# Side-chain substitutions in a minibinder for a GNAT acetyltransferase

The target is a GNAT superfamily N-acetyltransferase from the Terrabacteria group.

Target sequence: MSFPAETQLILTTPDDPRAQELMDEQQRELAARYGDDDDPEPFDPAALGGSGGAVLLALEGTRPVGCGALRPLLDPPVPGTAEVKRMYVRPEARRRGLARRILTRLEEQARALGYTQVWLETGTGQPEAMRLYETSGYQRIARYGYYANHPLSVCYGKTLQEG

Starting binder sequence: MREQLFKDLGLTEEEQKIYGSLKIFKILLKGYEEMIYKPPEDDTEEEKEKFKKIYLKEIKEFLEEKANQ

Co-folded model of the target and the binder:
Amino acid sequence: MSFPAETQLILTTPDDPRAQELMDEQQRELAARYGDDDDPEPFDPAALGGSGGAVLLALEGTRPVGCGALRPLLDPPVPGTAEVKRMYVRPEARRRGLARRILTRLEEQARALGYTQVWLETGTGQPEAMRLYETSGYQRIARYGYYANHPLSVCYGKTLQEG
Amino acid sequence: MREQLFKDLGLTEEEQKIYGSLKIFKILLKGYEEMIYKPPEDDTEEEKEKFKKIYLKEIKEFLEEKANQ
Repeated sequence: MSFPAETQLILTTPDDPRAQELMDEQQRELAARYGDDDDPEPFDPAALGGSGGAVLLALEGTRPVGCGALRPLLDPPVPGTAEVKRMYVRPEARRRGLARRILTRLEEQARALGYTQVWLETGTGQPEAMRLYETSGYQRIARYGYYANHPLSVCYGKTLQEG
Repeated sequence: MREQLFKDLGLTEEEQKIYGSLKIFKILLKGYEEMIYKPPEDDTEEEKEKFKKIYLKEIKEFLEEKANQ
């Protein structure tokens, strides 16, 4: 009999050092997967923690093991769209459904903040992310945003049900 | 697992030479091994086949785009 993971999800801010640590780890992992990125997407962490954004942290005890974030999508083709960013689970915490728990909580937060849609960008080099979204009610959409012309970019969207 | 991915993609010998030489191909091969060859244990056979089709389609479309540049 295995013990279930006792992982708590909390809302925090982009300034939280635990969240920054995970986001830095994610950046390094992505760089290793895709090679150096000479022109990374501009990023404003304040948008993650403002009135339209959110940062979620997953903790095992005091140890950070995962994160995810929302921000308002700039100039969305569909009004009321949030963007999921910075989805990351540490390798030792993977394959236990944690990424889905984080995503579900971000969707709940997006509904609470008044969004009607959630969009995101990921890549063909991240099949685990593609599987997560394909099994969480997301649909492929046209590529958008900073990486819209990047051949590995894969974009998903989901209409949120009214809560 | 390189040969299995070529087979699953249905590549001609010429395509295998072109696509297999791309730097990015190693990344796609690793993704194939981790998610298609060793799929999550909780998936049903139907879910495994559905995602396999989706991911192979994305790999093939990317390789075709890259070869046409």

All structures and binding outcomes described here come from computation, and none has been measured.

## Helix 3 and the loop that follows it

The first mutant changes Leu28 to Glu in helix 3 of the binder, where the leucine rests against Thr124 in a target loop. Predicted affinity decreases relative to the starting sequence, which remains the working design. The mutant cannot be placed reliably on the target, so its contacts are unknown. A likely reason for the loss is that a carboxylate must shed water to occupy a site suited to a nonpolar side chain.

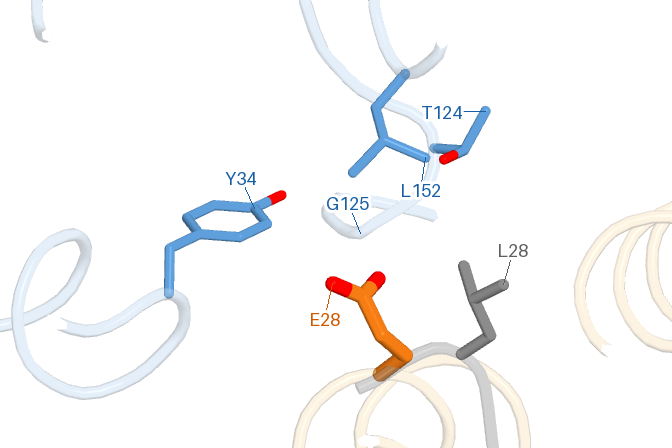
Binder Leu28 to Glu near target Tyr34, Thr124, Gly125 and Leu152, with the old side chain in gray, the new one in orange and target residues in blue. These views use one predicted model apiece and draw its polar contacts as dashes; a bond that most other predictions lack is treated as absent in the text.

Further along helix 3, the binder's Glu34 only grazes target Arg95. Changing Glu34 to Asp keeps the charge and removes one methylene group. The result is a poorer predicted binder with no dependable bound arrangement, and Glu34 is retained. So faint an original contact does not explain the loss.

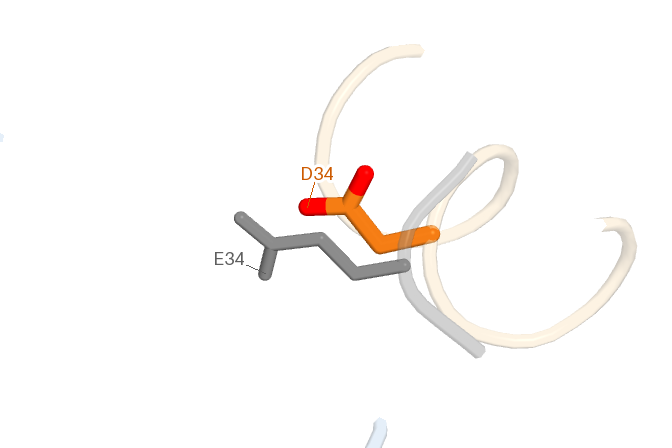
Binder Glu34 to Asp, with no target residue near enough to be drawn.

In the loop after helix 3, binder Asp43 forms a salt bridge with Arg131 on a target helix. On changing Asp43 to Tyr, predicted affinity decreases, so the aspartate stays. The mutant's position on the target is uncertain, but a neutral ring cannot form a salt bridge, and the missing charge pair is a plausible cause.

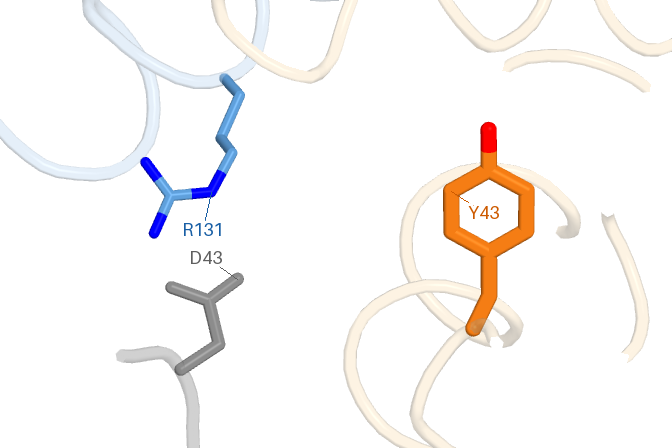
Binder Asp43 to Tyr beside target Arg131, with the mutant laid onto the working design's pose.

## The surface around target Pro127 and Leu152

Phe51, in binder helix 4, lies against target Pro127, Met130 and Arg131. The substitution Phe51 to Leu offers these residues a smaller side chain that is still hydrophobic. This mutant is a poorer predicted binder than the working design and is set aside. No trustworthy complex emerges, though the result suggests that leucine covers this patch less well than a broad, flat ring.

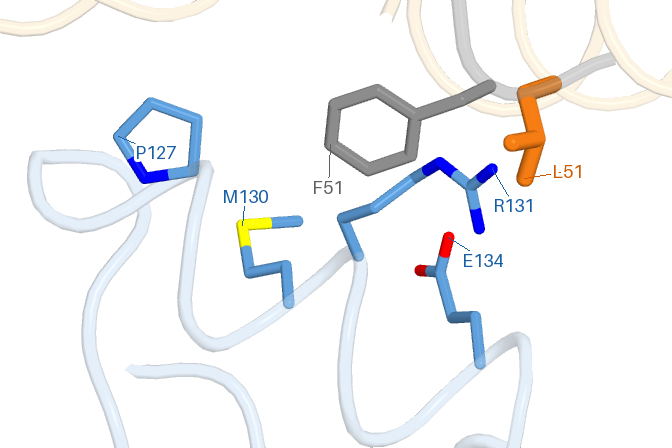
Binder Phe51 to Leu, with target Pro127, Met130, Arg131 and Glu134.

Phe51 to Ile replaces the same ring with a side chain that branches next to the backbone. Predicted affinity again decreases, and Phe51 is kept. The binding mode is unresolved, but isoleucine probably lacks the reach to span target Pro127, Met130 and Arg131. Hydrophobic character alone appears insufficient here.

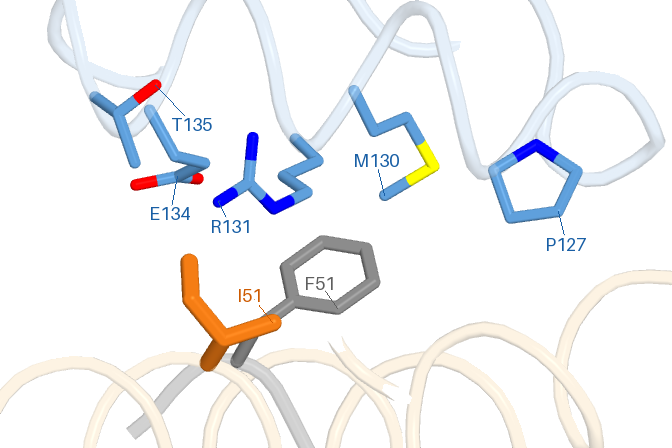
Binder Phe51 to Ile, with target Pro127, Met130, Arg131, Glu134 and Thr135.

Binder Met35 approaches the same target helix from helix 3, touching Pro127, Glu128 and Arg131. Changing Met35 to Phe leaves predicted affinity about the same, and the substitution is not adopted. The ring contacts target Pro127 and Glu128 but no longer Arg131. One nonpolar side chain seems to serve about as well as the other.

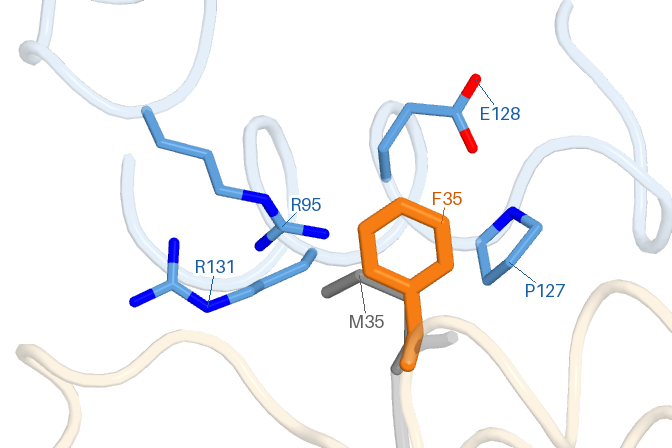
Binder Met35 to Phe among target Arg95, Pro127, Glu128 and Arg131.

The next mutant shortens binder Ile24 to Val, at a helix 3 position that leans on Leu152 in a target loop. It is about as good a predicted binder as the working design, which keeps Ile24. Valine makes no persistent target contact, and binder Met35 and Ile54 lose touch with target Glu128 and Glu134, respectively. These contacts apparently contribute little in this setting.

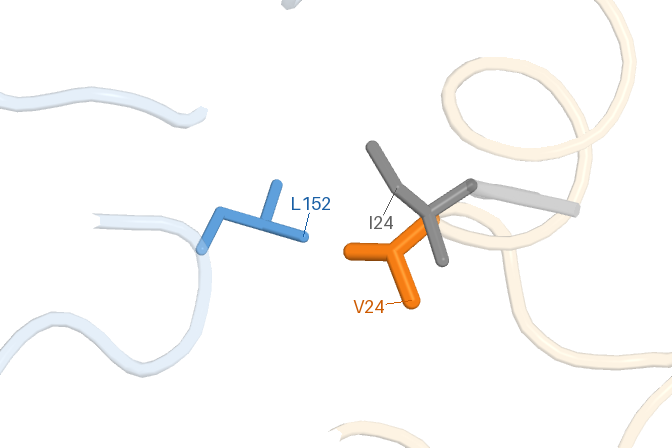
Binder Ile24 to Val beside target Leu152.

Back in binder helix 4, Phe51 to Asn puts a small amide in place of the ring that covers target Pro127, Met130 and Arg131. Predicted affinity decreases, and the mutant is dropped. Its placement is too uncertain to interpret, but asparagine offers little nonpolar surface and is a weak helix former, either of which could account for the result.

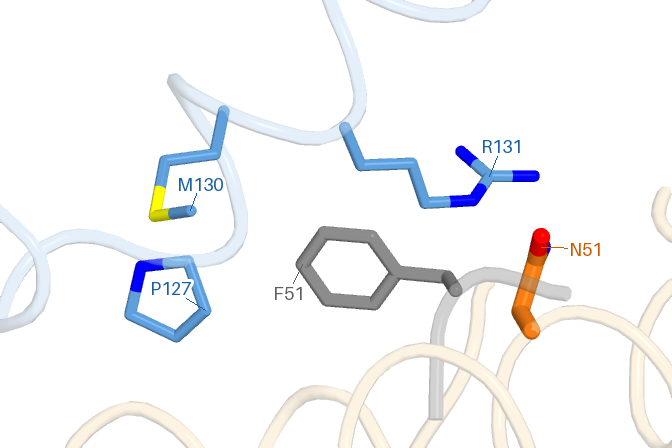
Binder Phe51 to Asn, with target Pro127, Met130 and Arg131.

Phe51 to Tyr preserves the ring that meets those three target residues and adds only a hydroxyl. Even this gives a poorer predicted binder, without a well-defined complex, so phenylalanine stays. The hydroxyl may crowd the site or become buried without a hydrogen-bond partner.

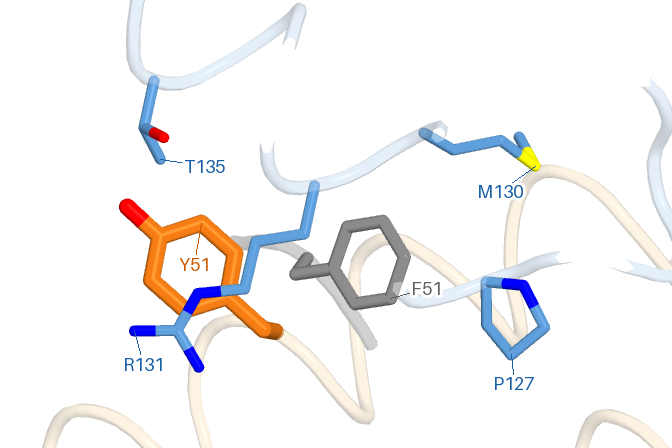
Binder Phe51 to Tyr, with target Pro127, Met130, Arg131 and Thr135.

With Phe51 to Pro, the aromatic group on that patch gives way to a side chain joined to its own backbone nitrogen. Predicted affinity decreases, and the working design is unchanged. No reliable bound structure is obtained. Proline removes both the large ring and a backbone hydrogen-bond donor, so it may distort helix 4 as well as leave the patch uncovered.

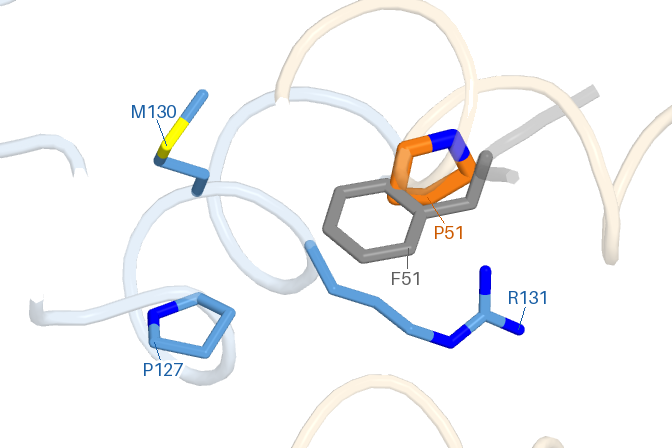
Binder Phe51 to Pro, with target Pro127, Met130 and Arg131.

Met35 to Tyr places a phenol where the binder's methionine meets target Pro127, Glu128 and Arg131. There is no appreciable change in predicted affinity, and the mutant is not carried forward. Like phenylalanine at this position, tyrosine touches only Pro127 and Glu128. Its hydroxyl finds no hydrogen bond to the target, which may be why it adds nothing.

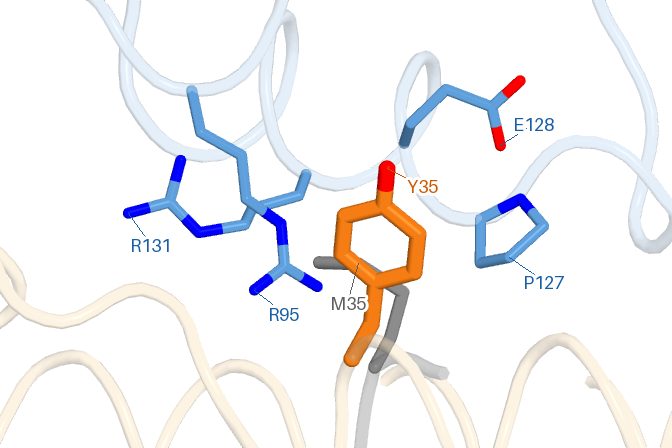
Binder Met35 to Tyr among target Arg95, Pro127, Glu128 and Arg131.

Later in helix 4, binder Phe62 sits against target Pro151 and Leu152. Changing Phe62 to Tyr produces a comparable predicted binder, so the working design stands. Tyrosine keeps both contacts, suggesting that this loop accommodates the hydroxyl without making use of it. The same substitution can thus be costly at one position, 51, and neutral at another.

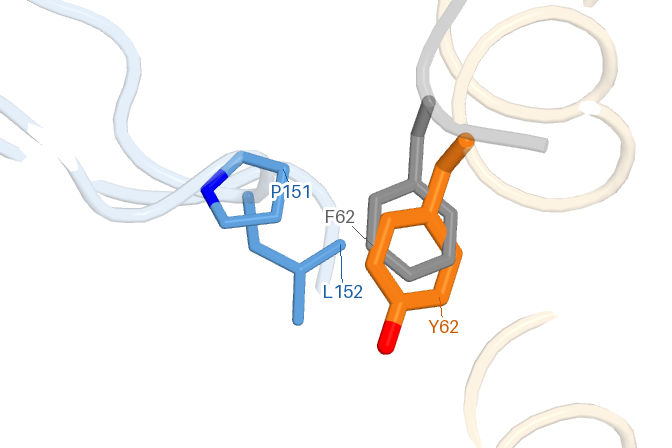
Binder Phe62 to Tyr beside target Pro151 and Leu152.

## The region of target Thr124, Arg131 and Arg140

Glu58, in binder helix 4, touches target Met130 and forms a salt bridge with target Arg140. The substitution Glu58 to Ser exchanges this long, charged side chain for a short, neutral one. Predicted affinity increases, and the mutant becomes the working design.

Ser58 hydrogen-bonds to target Thr124, while binder Glu61 takes over the salt bridge with Arg140. Elsewhere, binder Glu34 pairs with target Arg33, and binder Met35 loses contact with target Glu128. The small hydroxyl side chain may fit more easily here, and removing the charge probably costs little because a neighbor one helical turn away can supply it.

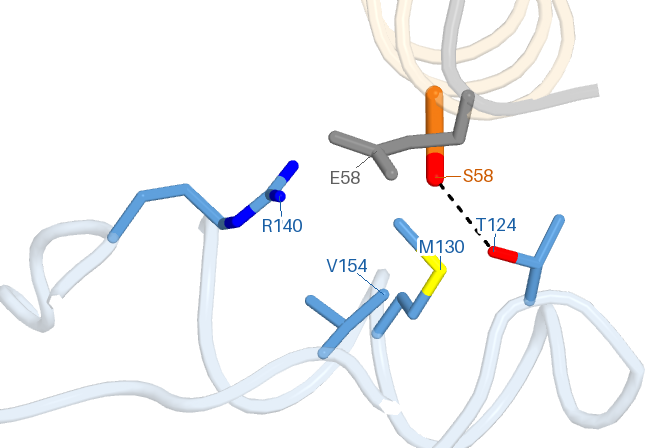
Binder Glu58 to Ser, with target Thr124, Met130, Arg140 and Val154.

In this new working design, binder Met35 makes only a glancing contact with target Pro127. Met35 to Gln gives it a polar end while keeping a similar length. The mutant is a far better predicted binder, and Gln35 joins Ser58 in the working design.

Glutamine lies against target Pro127 and Glu128 and hydrogen-bonds with target Arg131, including through a backbone group. Binder Lys23 gains a salt bridge to target Asp36, and binder Glu65 reaches target Pro151. Meanwhile, binder Ile27 and Glu34 part from target Leu152 and Arg33, respectively. The likely advantage is that glutamine combines packing with hydrogen bonding, whereas methionine, phenylalanine and tyrosine provide only packing. The aromatic mutants carry Glu58, however, so that comparison is imperfect.

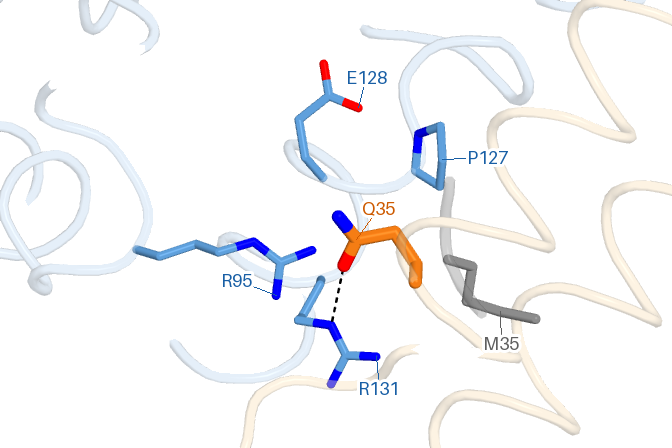
Binder Met35 to Gln among target Arg95, Pro127, Glu128 and Arg131.

Binder Tyr55, in helix 4, nestles against target Thr124, Pro127 and Met130 and hydrogen-bonds to the backbone of Thr124. On changing Tyr55 to Leu, predicted affinity decreases sharply, and the tyrosine is retained. The mutant has no convincing placement on the target. Leucine lacks both the ring and the hydroxyl, so the loss probably reflects packing, hydrogen bonding or both; this substitution cannot separate them.

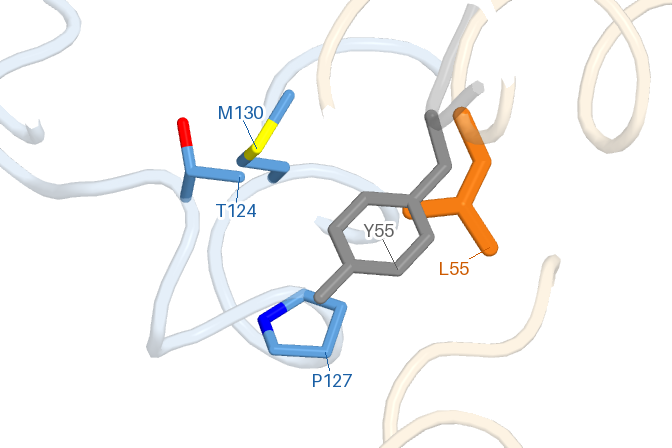
Binder Tyr55 to Leu near target Thr124, Pro127 and Met130, with the mutant laid onto the working design's pose.

## The target loop from Arg143 to Leu152

Phe62 to Ala reduces the binder side chain resting on target Pro151 and Leu152 to a methyl group. This makes a better predicted binder, and Ala62 is carried forward with Gln35 and Ser58.

Alanine only brushes the two loop residues. Binder Ile27 regains target Leu152, binder Pro40 meets target Arg95, and Ser58 moves its hydrogen bond from target Thr124 to Arg140. The salt bridge from binder Lys23 to target Asp36 disappears. Removing the ring may let the binder settle into a more favorable position, which would also explain why the similarly bulky tyrosine brings no gain.

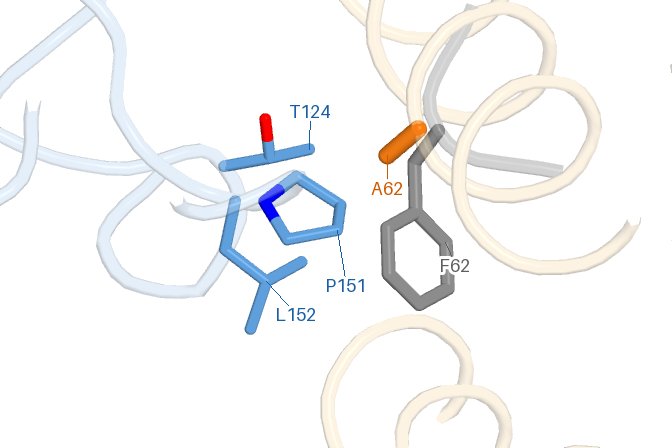
Binder Phe62 to Ala, with target Thr124, Pro151 and Leu152.

Near the end of helix 4, binder Glu65 forms a salt bridge with target Arg143 and touches target Pro151. Predicted affinity holds roughly steady on shortening Glu65 to Asp, and the working design keeps glutamate. Aspartate preserves both interactions. Binder Gln69 gains a hydrogen bond to the backbone of target Asn149, while binder Gln35 and Pro40 lose contact with target Glu128 and Arg95, respectively. Either acid seems long enough for this site.

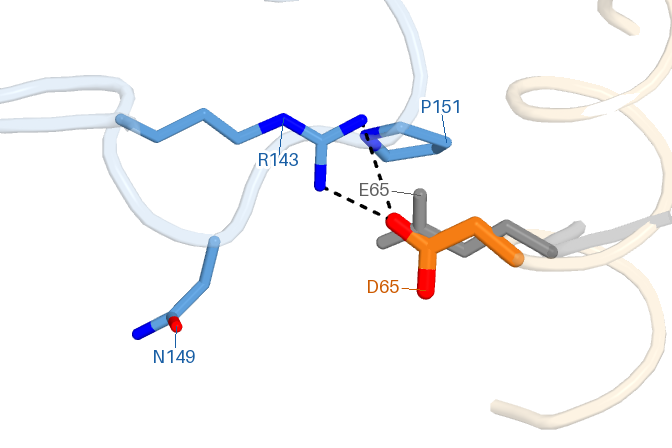
Binder Glu65 to Asp, with target Arg143, Asn149 and Pro151.

Ala62 to Arg introduces a long, positive side chain where the binder's alanine lightly touches target Pro151 and Leu152. The mutant is a far poorer predicted binder and is rejected. Arginine contacts Leu152 and hydrogen-bonds to the backbone of Pro151, but it also comes close to target Arg140 and Arg143. Binder Glu65 and Lys66 both lose contact with Pro151. Charge repulsion, perhaps compounded by bulk, probably outweighs the new hydrogen bond.

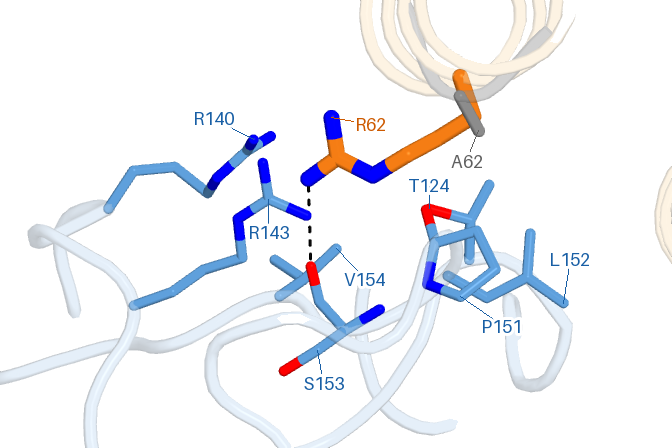
Binder Ala62 to Arg, with target Thr124, Arg140, Arg143, Pro151, Leu152, Ser153 and Val154.

## The interface as a whole

The best design of the series combines Met35 to Gln, Glu58 to Ser and Phe62 to Ala. It is a far better predicted binder than the starting design, and its interface is modelled with confidence.

Final binder sequence: MREQLFKDLGLTEEEQKIYGSLKIFKILLKGYEEQIYKPPEDDTEEEKEKFKKIYLKSIKEALEEKANQ

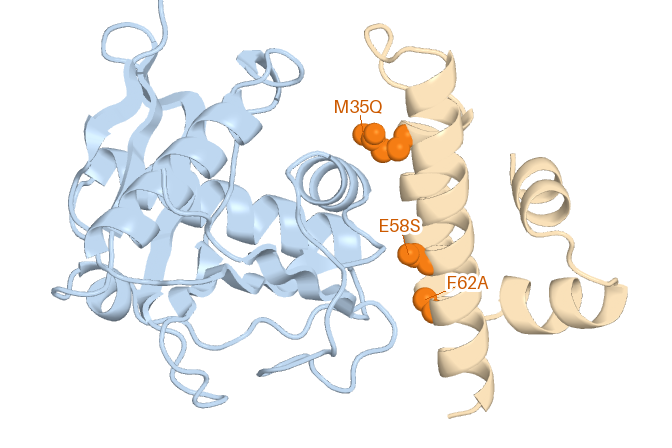
The whole final complex, with the target in pale blue, the binder in pale orange and the substituted side chains Gln35, Ser58 and Ala62 as orange spheres.

The predictions favor an aromatic pair over the target surface formed by Thr124, Pro127, Met130 and Arg131. Binder Phe51 outperforms every replacement tried, and Tyr55 supplies both packing and a hydrogen bond to the target backbone. Nearby, nonpolar Leu28 is preferred to glutamate against target Thr124 and Leu152. Binder Ile24 and Ile27 extend this surface, although position 24 tolerates valine.

Around that core, the target's arginines are best met by polar or acidic binder residues: Gln35 and Asp43 for Arg131, a small Ser58 for Arg140, and either acid at position 65 for Arg143. Binder position 62 does best with alanine, and position 34 prefers glutamate to aspartate for reasons the contacts leave unclear.

The predictions argue against replacing the rings at 51 and 55, placing an acid at 28, trading the acid at 43 for tyrosine, or bringing a positive charge to 62 beside target Arg140 and Arg143.